# Designing a minibinder for YhcO

A lone tryptophan sits among the leucines of the binding site on YhcO, an uncharacterized protein from Escherichia coli O157:H7. Acidic side chains border this oily patch, so a binder faces both nonpolar and charged surfaces.

The target sequence is: MNIYTFDFDEIESQEDFYRDFSQTFGLAKDKVRDLDSLWDVLMNDVLPLPLEIEFVHLGEKTRRRFGALILLFDEAEEELEGHLRFNVRH

The starting binder, a helical protein of 67 residues, is: PEAFRRLREEAARLTGPTPDQAAAIRLFTSISLRYERLGGTDRRVGALAEQGAEVVRDIVPEVRAAQ

Modelled complex:
Amino acid sequence: MNIYTFDFDEIESQEDFYRDFSQTFGLAKDKVRDLDSLWDVLMNDVLPLPLEIEFVHLGEKTRRRFGALILLFDEAEEELEGHLRFNVRH
Amino acid sequence: PEAFRRLREEAARLTGPTPDQAAAIRLFTSISLRYERLGGTDRRVGALAEQGAEVVRDIVPEVRAAQ
Repeated sequence: MNIYTFDFDEIESQEDFYRDFSQTFGLAKDKVRDLDSLWDVLMNDVLPLPLEIEFVHLGEKTRRRFGALILLFDEAEEELEGHLRFNVRH
Repeated sequence: PEAFRRLREEAARLTGPTPDQAAAIRLFTSISLRYERLGGTDRRVGALAEQGAEVVRDIVPEVRAAQ
């Protein structure tokens, strides 16, 4: 199972995350552009499941700023019954 | 709990959220209703609902300021 790590010392916005996510998984440029399109990608068997997404360097302020993104991945882990795993590290 | 219900109702009255703000509100609504449907005692779902509530509490003033 592959682990894909996103570094929030480098990611400053949700747009930065969408770009980095798309590059990581080889997705077309506008495939992931908001939370709804990200959710569609996660749910529609586009990614090579099972896999793990890991967010690193999430301080308190950054965790709050990216709260919606974190919530989405927590929900996706539940919806996909753990075939997508999601972890947050400080 | 009743705090989640009040927040869902407050968020439902917002006009003009961005697509990402609206998506976050929908996620919170779904999670908090699931928590209540499970009897309000599931610690994992309760923590997710509280996390979502924090997000929506920040969104409400952002949407209002944009009015």

All structures and outcomes here come from computation, and none from measurement.

The binder starts out gripping with its second and third helices. On helix 2, A23 rests on target L35, L27 on target L71, L72 and E75, and I31 on target L71 and E75. Binder D20 hydrogen-bonds to target Q14, Y18 and the backbone of L35, while binder R26 and R34 form salt bridges with target D36 and E75, respectively.

On helix 3, R44 pairs with target E77, L48 and Q51 meet target D74, V55 lies over target G67 and A68, and D58 pairs with target R64. Each round mutates the template, meaning the best design so far. Residues belong to the binder unless marked as the target's.

1. What happens with E9R, A22R, V45L and R64E, spread over all three helices? The set is predicted to be harmful. None of these positions holds a steady target contact before or after, so any effect seems indirect. R34 shifts its salt bridge from target E75 to E78, and S30 gains a hydrogen bond to target E75. Meanwhile I31 comes away from target E75 and V55 from target A68, which may loosen the fit.

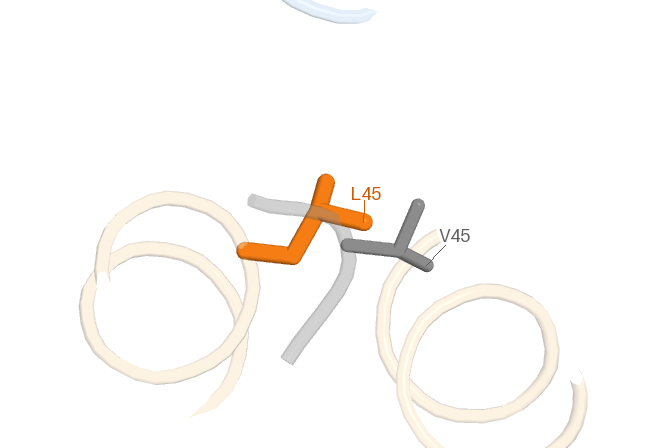
V45L, with no target residue near enough to draw; close-ups show old side chains in gray, new ones in orange and target residues in blue. Only one of the repeated predictions is pictured each time, with dashes for its possible hydrogen bonds; the text follows the consensus of the predictions, so the two can differ.

2. How does the binder respond to A24L, R26Y, L27Y and G52Y? The predicted effect is strongly negative, and no reliable bound structure emerges. In the template, A24 and G52 just graze target L71, and L27 fills the space over the target's leucines. Enlarging all three may overcrowd that patch, while tyrosine lacks the charge that R26 offers target D36.

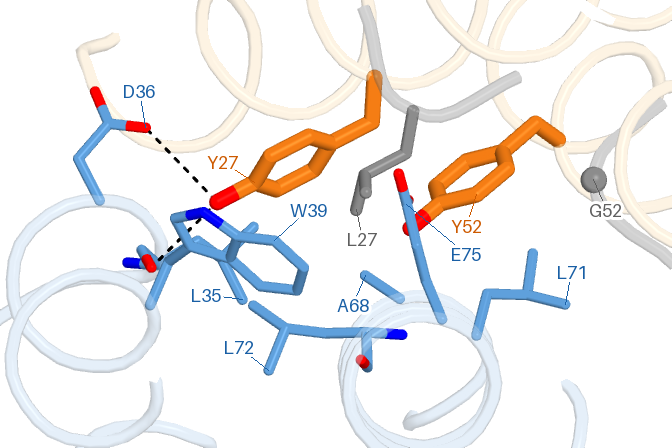
L27Y and G52Y with target L35, D36, W39, A68, L71, L72 and E75.

3. What do A23R, R44E, G52D and E54Y do? They are predicted to be very harmful. The binder's placement becomes uncertain, leaving only the old contacts as a guide. R44E puts an acid where arginine pairs with target E77, and A23R and G52D bring charges near target L35 and L71. Repulsion and the cost of burying charge are both plausible causes.

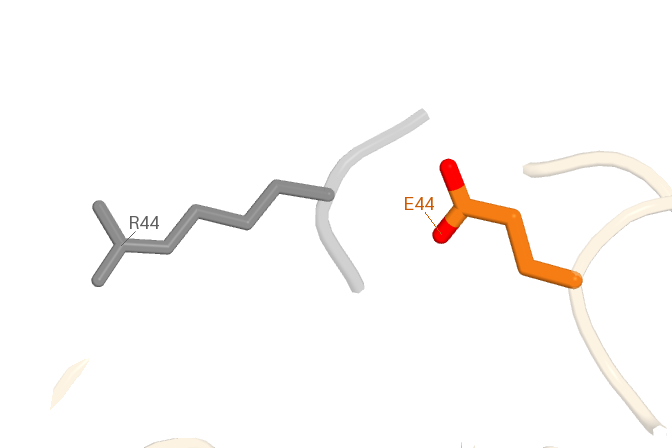
R44E, with the old binder overlaid on the new pose and no target residue in drawing range.

4. Where do A23W, A24W, R34N and V55S lead? Their predicted effect is sharply negative, with no trustworthy pose. Adjacent tryptophans may not fit where alanines face target L35. Asparagine also cannot reproduce R34's salt bridge to target E75, and serine offers less nonpolar surface to target G67 and A68.

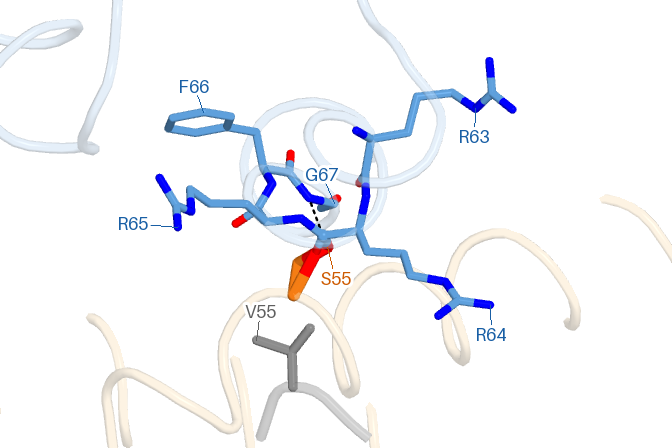
V55S near target R63 to G67, with the old binder overlaid on the new pose.

5. What follows from A3E, A23V, V45S and Q51R? This combination is predicted to be helpful and becomes the template. V23 keeps the contact with target L35 using a larger nonpolar side chain, and R51 turns a hydrogen bond with target D74 into a salt bridge. E3 and S45 stay off the interface. Elsewhere, R34 reaches target E78 and E54 pairs with target R63, although D20 lets go of target Y18 and D34. No single mutation can take the credit.

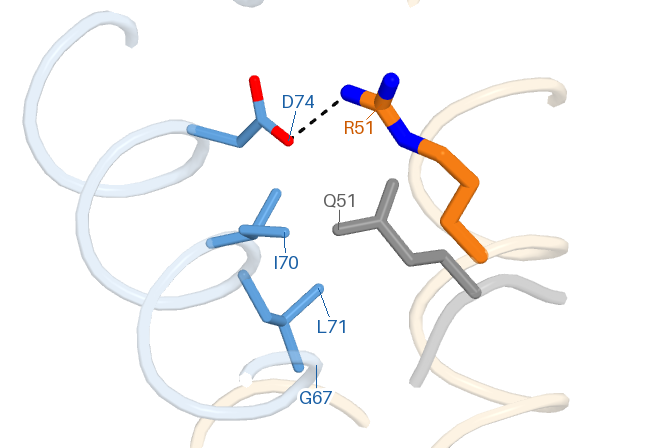
Q51R with target G67, I70, L71 and D74.

6. How do T29V, R44D, S45V and G52A fare? They are predicted to be highly harmful. R44 bridges to target E77 and E78 in the template, whereas the short, acidic D44 holds on to neither, a likely source of the damage. A52 gains packing against target L71 and V23 against target D36, but L48 leaves target D74. Positions 29 and 45 remain out of contact.

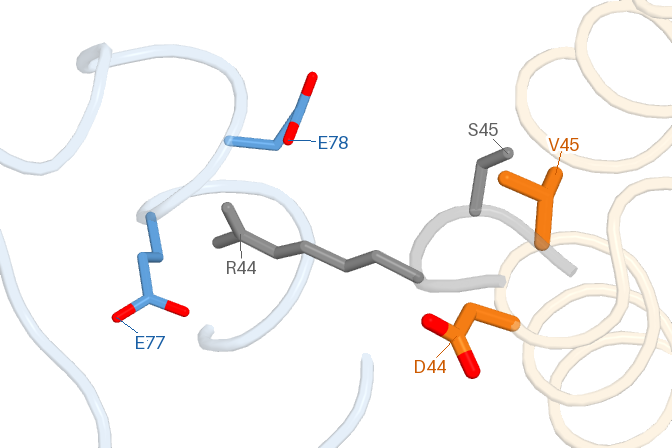
R44D and S45V with target E77 and E78.

7. What comes of V23F, T29V, L33G and I59V? The predicted effect is negative. F23 extends beyond target L35 to D36, W39 and L72, yet R34 loses target E78 and E54 loses target R63. The other mutated positions make no lasting contact, though glycine at 33 could destabilize helix 2. The wider contact therefore tells us little about whether phenylalanine would help alone.

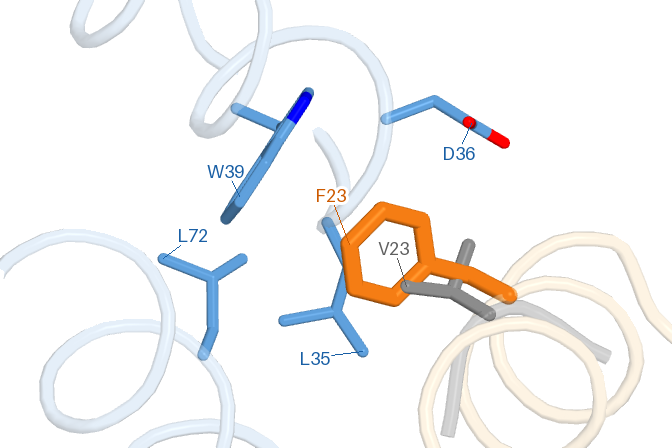
V23F with target L35, D36, W39 and L72.

8. What if the template takes L27W, R34M, R44K and V55H? The result is predicted to be very harmful, and the binder cannot be placed with confidence. Tryptophan may be too large for L27's seat on target L71 and L72, as may histidine against target G67 and A68. Methionine removes the charge facing target E75, while lysine at least preserves the one at 44.

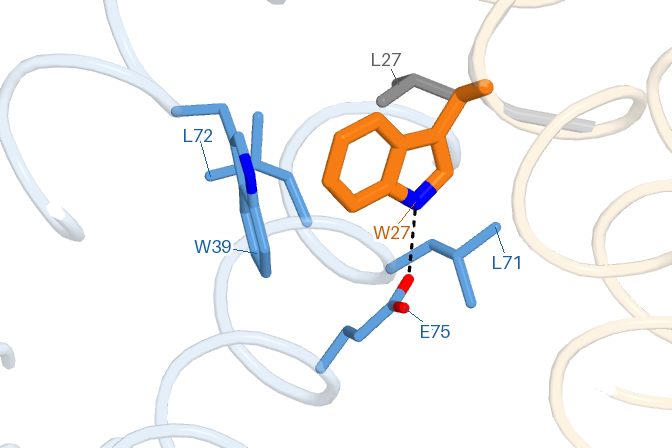
L27W with target W39, L71, L72 and E75, the old binder superimposed on the new pose.

9. And what of V23N, L27W, E54H and D58Y? The predicted effect is severely negative, with the binding geometry unresolved. Besides adding bulk at 27, this set offers a polar amide to target L35 and removes the acids that pair with target R63 and R64. Any of these could contribute.

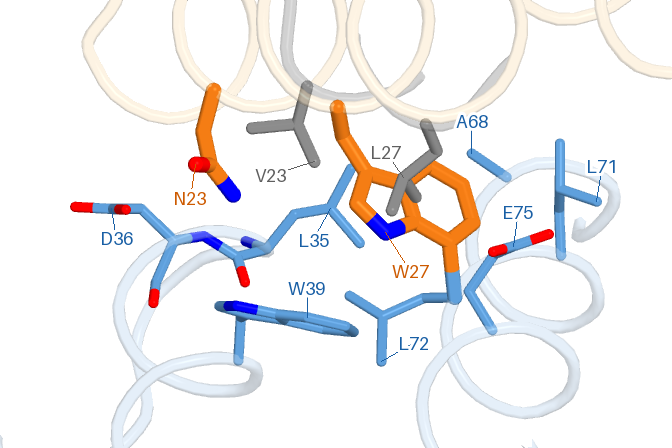
L27W and V23N with target L35, D36, W39, A68, L71, L72 and E75.

10. How do V23Y, L27I, I31K and V55F play out? They are predicted to be extremely harmful, and no dependable complex results. All four replace side chains that nestle against the target. The rings at 23 and 55 may crowd it, isoleucine changes the shape at 27, and lysine brings a charge toward target L71, even though it might suit nearby target E75.

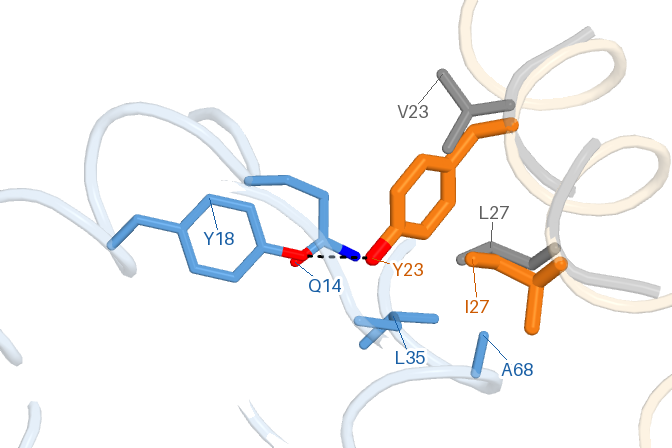
V23Y and L27I with target Q14, Y18, L35 and A68, the old binder superimposed on the new pose.

11. What is the effect of F28V, S30Y, R44Y and L48N? It is predicted to be strongly negative, leaving the pose in doubt. Tyrosine cannot replace R44's salt bridges to target E77 and E78, and asparagine may not cover target D74 as L48 does. F28 and S30 only brush target L71 and E75, so their share is harder to judge.

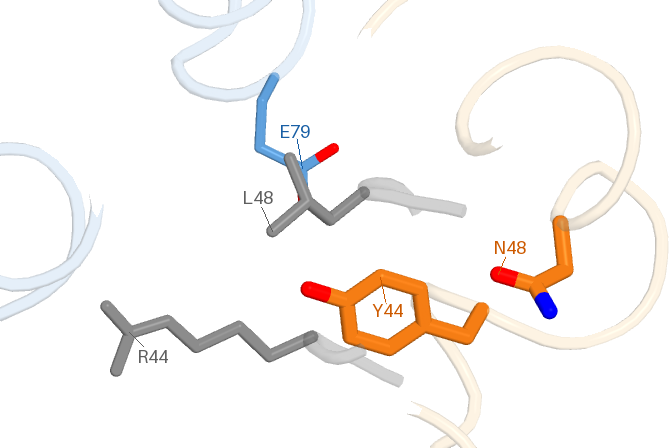
R44Y and L48N with target E79, the old binder overlaid on the new pose.

12. Where do S30A, R43P, S45T and R51Q leave the design? They are predicted to be harmless but bring no gain, so the template stays. Q51 trades the salt bridge with target D74 for a hydrogen bond and, along with L48, settles against target L71. That packing may offset the loss of R34's contact with target E78 and E54's with target R63. A30, P43 and T45 have no steady partner on the target.

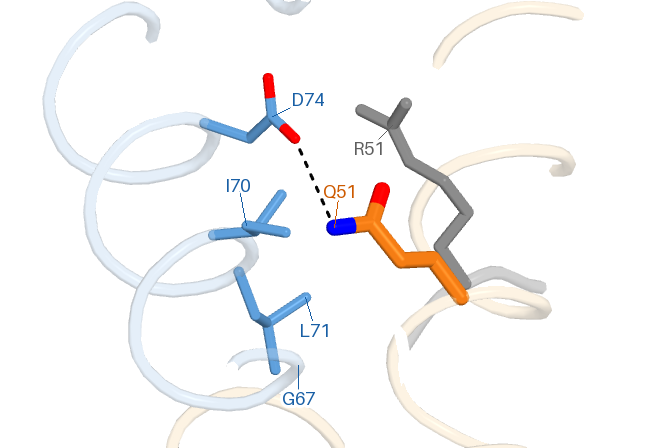
R51Q with target G67, I70, L71 and D74.

13. What about S32T and G46L? Their predicted effect is neutral, and neither is kept. Both positions stay clear of the target. V23 picks up target D36, while E54 and D58 lose their salt bridges to target R63 and R64, which suggests that these outlying pairs contribute only modestly.

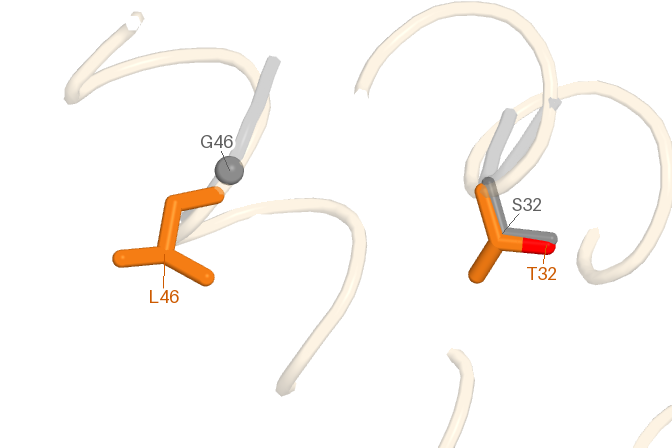
S32T and G46L, with no target residue close enough to show.

14. How does the template take P1N, S30A, L33Q and P61A? The set is predicted to be slightly helpful and is carried forward. The contacts do not explain it, since only S30's faint touch on target E75 disappears. Alanine generally suits a helix better than serine or proline does, so a steadier fold is one possibility.

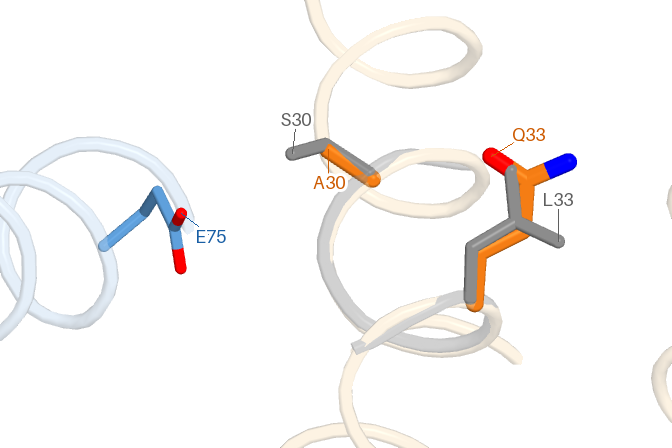
S30A and L33Q with target E75.

15. What do L27T, R34Y, R44K and D58W bring? They are predicted to be very harmful, with no convincing bound arrangement. In this template L27 touches target W39 as well as L71, L72 and E75, and the smaller, more polar threonine probably covers that surface poorly. The aromatic replacements at 34 and 58 also remove the charges that pair with target E75 and R64.

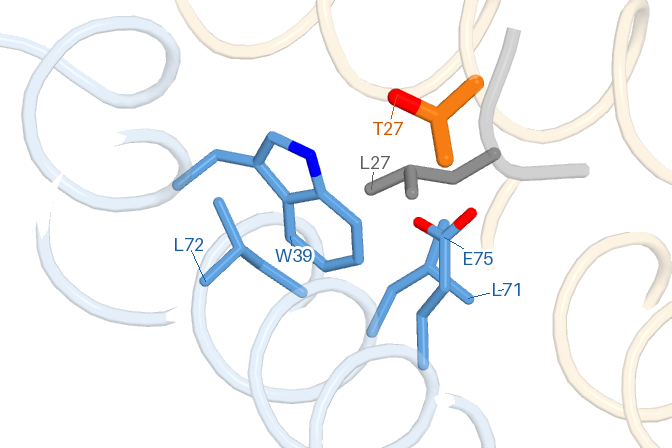
L27T with target W39, L71, L72 and E75.

16. What happens when R34N and E54D come together? The predicted effect is heavily negative. Both shorter side chains fall out of contact, N34 with target E75 and E78, and D54 with target R63. R44 also loses target E77, and V55 loses target A68. Because the E54 salt bridge vanishes harmlessly in rounds 12 and 13, R34N is the likelier cause, though it is not tested alone.

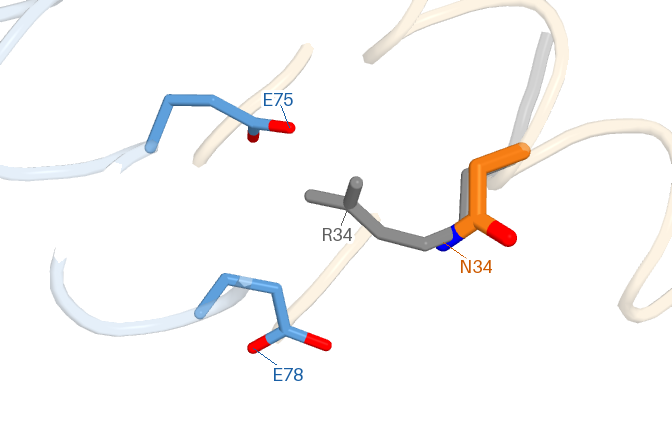
R34N with target E75 and E78.

17. What if V23A, A30S, R51Q and A61P restore four starting residues? The predicted effect is probably negative, so the template stands. A23 keeps target L35 but lacks valine's reach to target D36. Q51 touches target L71 and hydrogen-bonds to target D74 in place of the salt bridge, while S30 again skims target E75. Reduced packing at 23 or proline's return to helix 3 could matter.

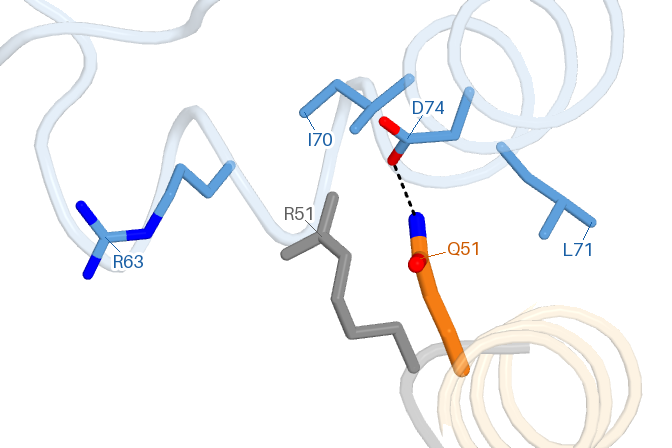
R51Q with target R63, I70, L71 and D74.

18. How do P17L and R51E turn out? The pair is predicted to be helpful and joins the template. E51 gives up the salt bridge, lies against target L71 and brings its negative charge close to target D74, while E54 loses target R63. L17, in a loop, makes no steady contact. These contacts do not readily explain the gain; the new packing or an altered loop may outweigh the repulsion.

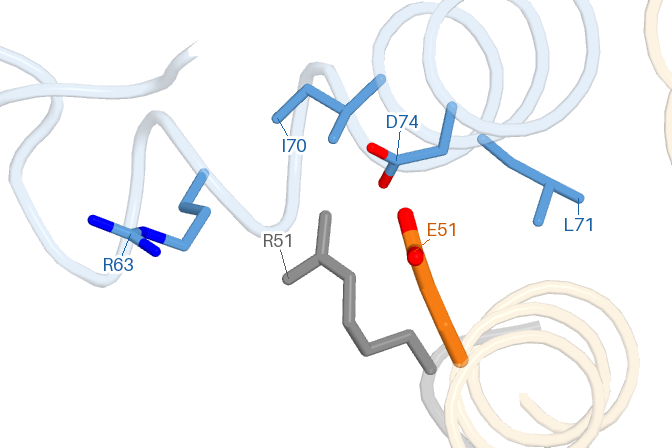
R51E with target R63, I70, L71 and D74.

The design from round 18 is the best overall and is predicted to be a large improvement on the start. It carries P1N, A3E, P17L, A23V, S30A, L33Q, V45S, Q51E and P61A, and its interface is modelled with confidence.

Its sequence is: NEEFRRLREEAARLTGLTPDQAVAIRLFTAISQRYERLGGTDRRSGALAEEGAEVVRDIVAEVRAAQ

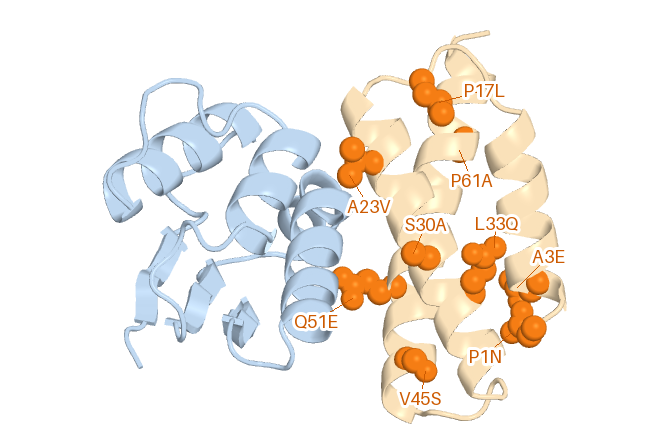
The whole final complex, with the target pale blue, the binder pale orange and side chains that differ from the start as orange spheres.

What does YhcO want from a binder? The predictions favor moderately sized nonpolar side chains at the center: V23 on target L35, L27 and I31 around target L71, and V55 over target G67 and A68, with small residues at 24 and 52. Along the acidic border they favor arginines, especially R34 facing target E75 and R44 facing target E77 and E78. The best design also retains D20 at target Q14, R26 at target D36, L48 at target D74 and D58 at target R64. Position 51 accepts varied chemistry and appears not to need a salt bridge.

Because the mutations come in groups, the warnings are inferences. The predictions disfavor sets that crowd the center with bulky rings, replace L27, put charge against the target's leucines, or strip the positive charge from 34 or 44.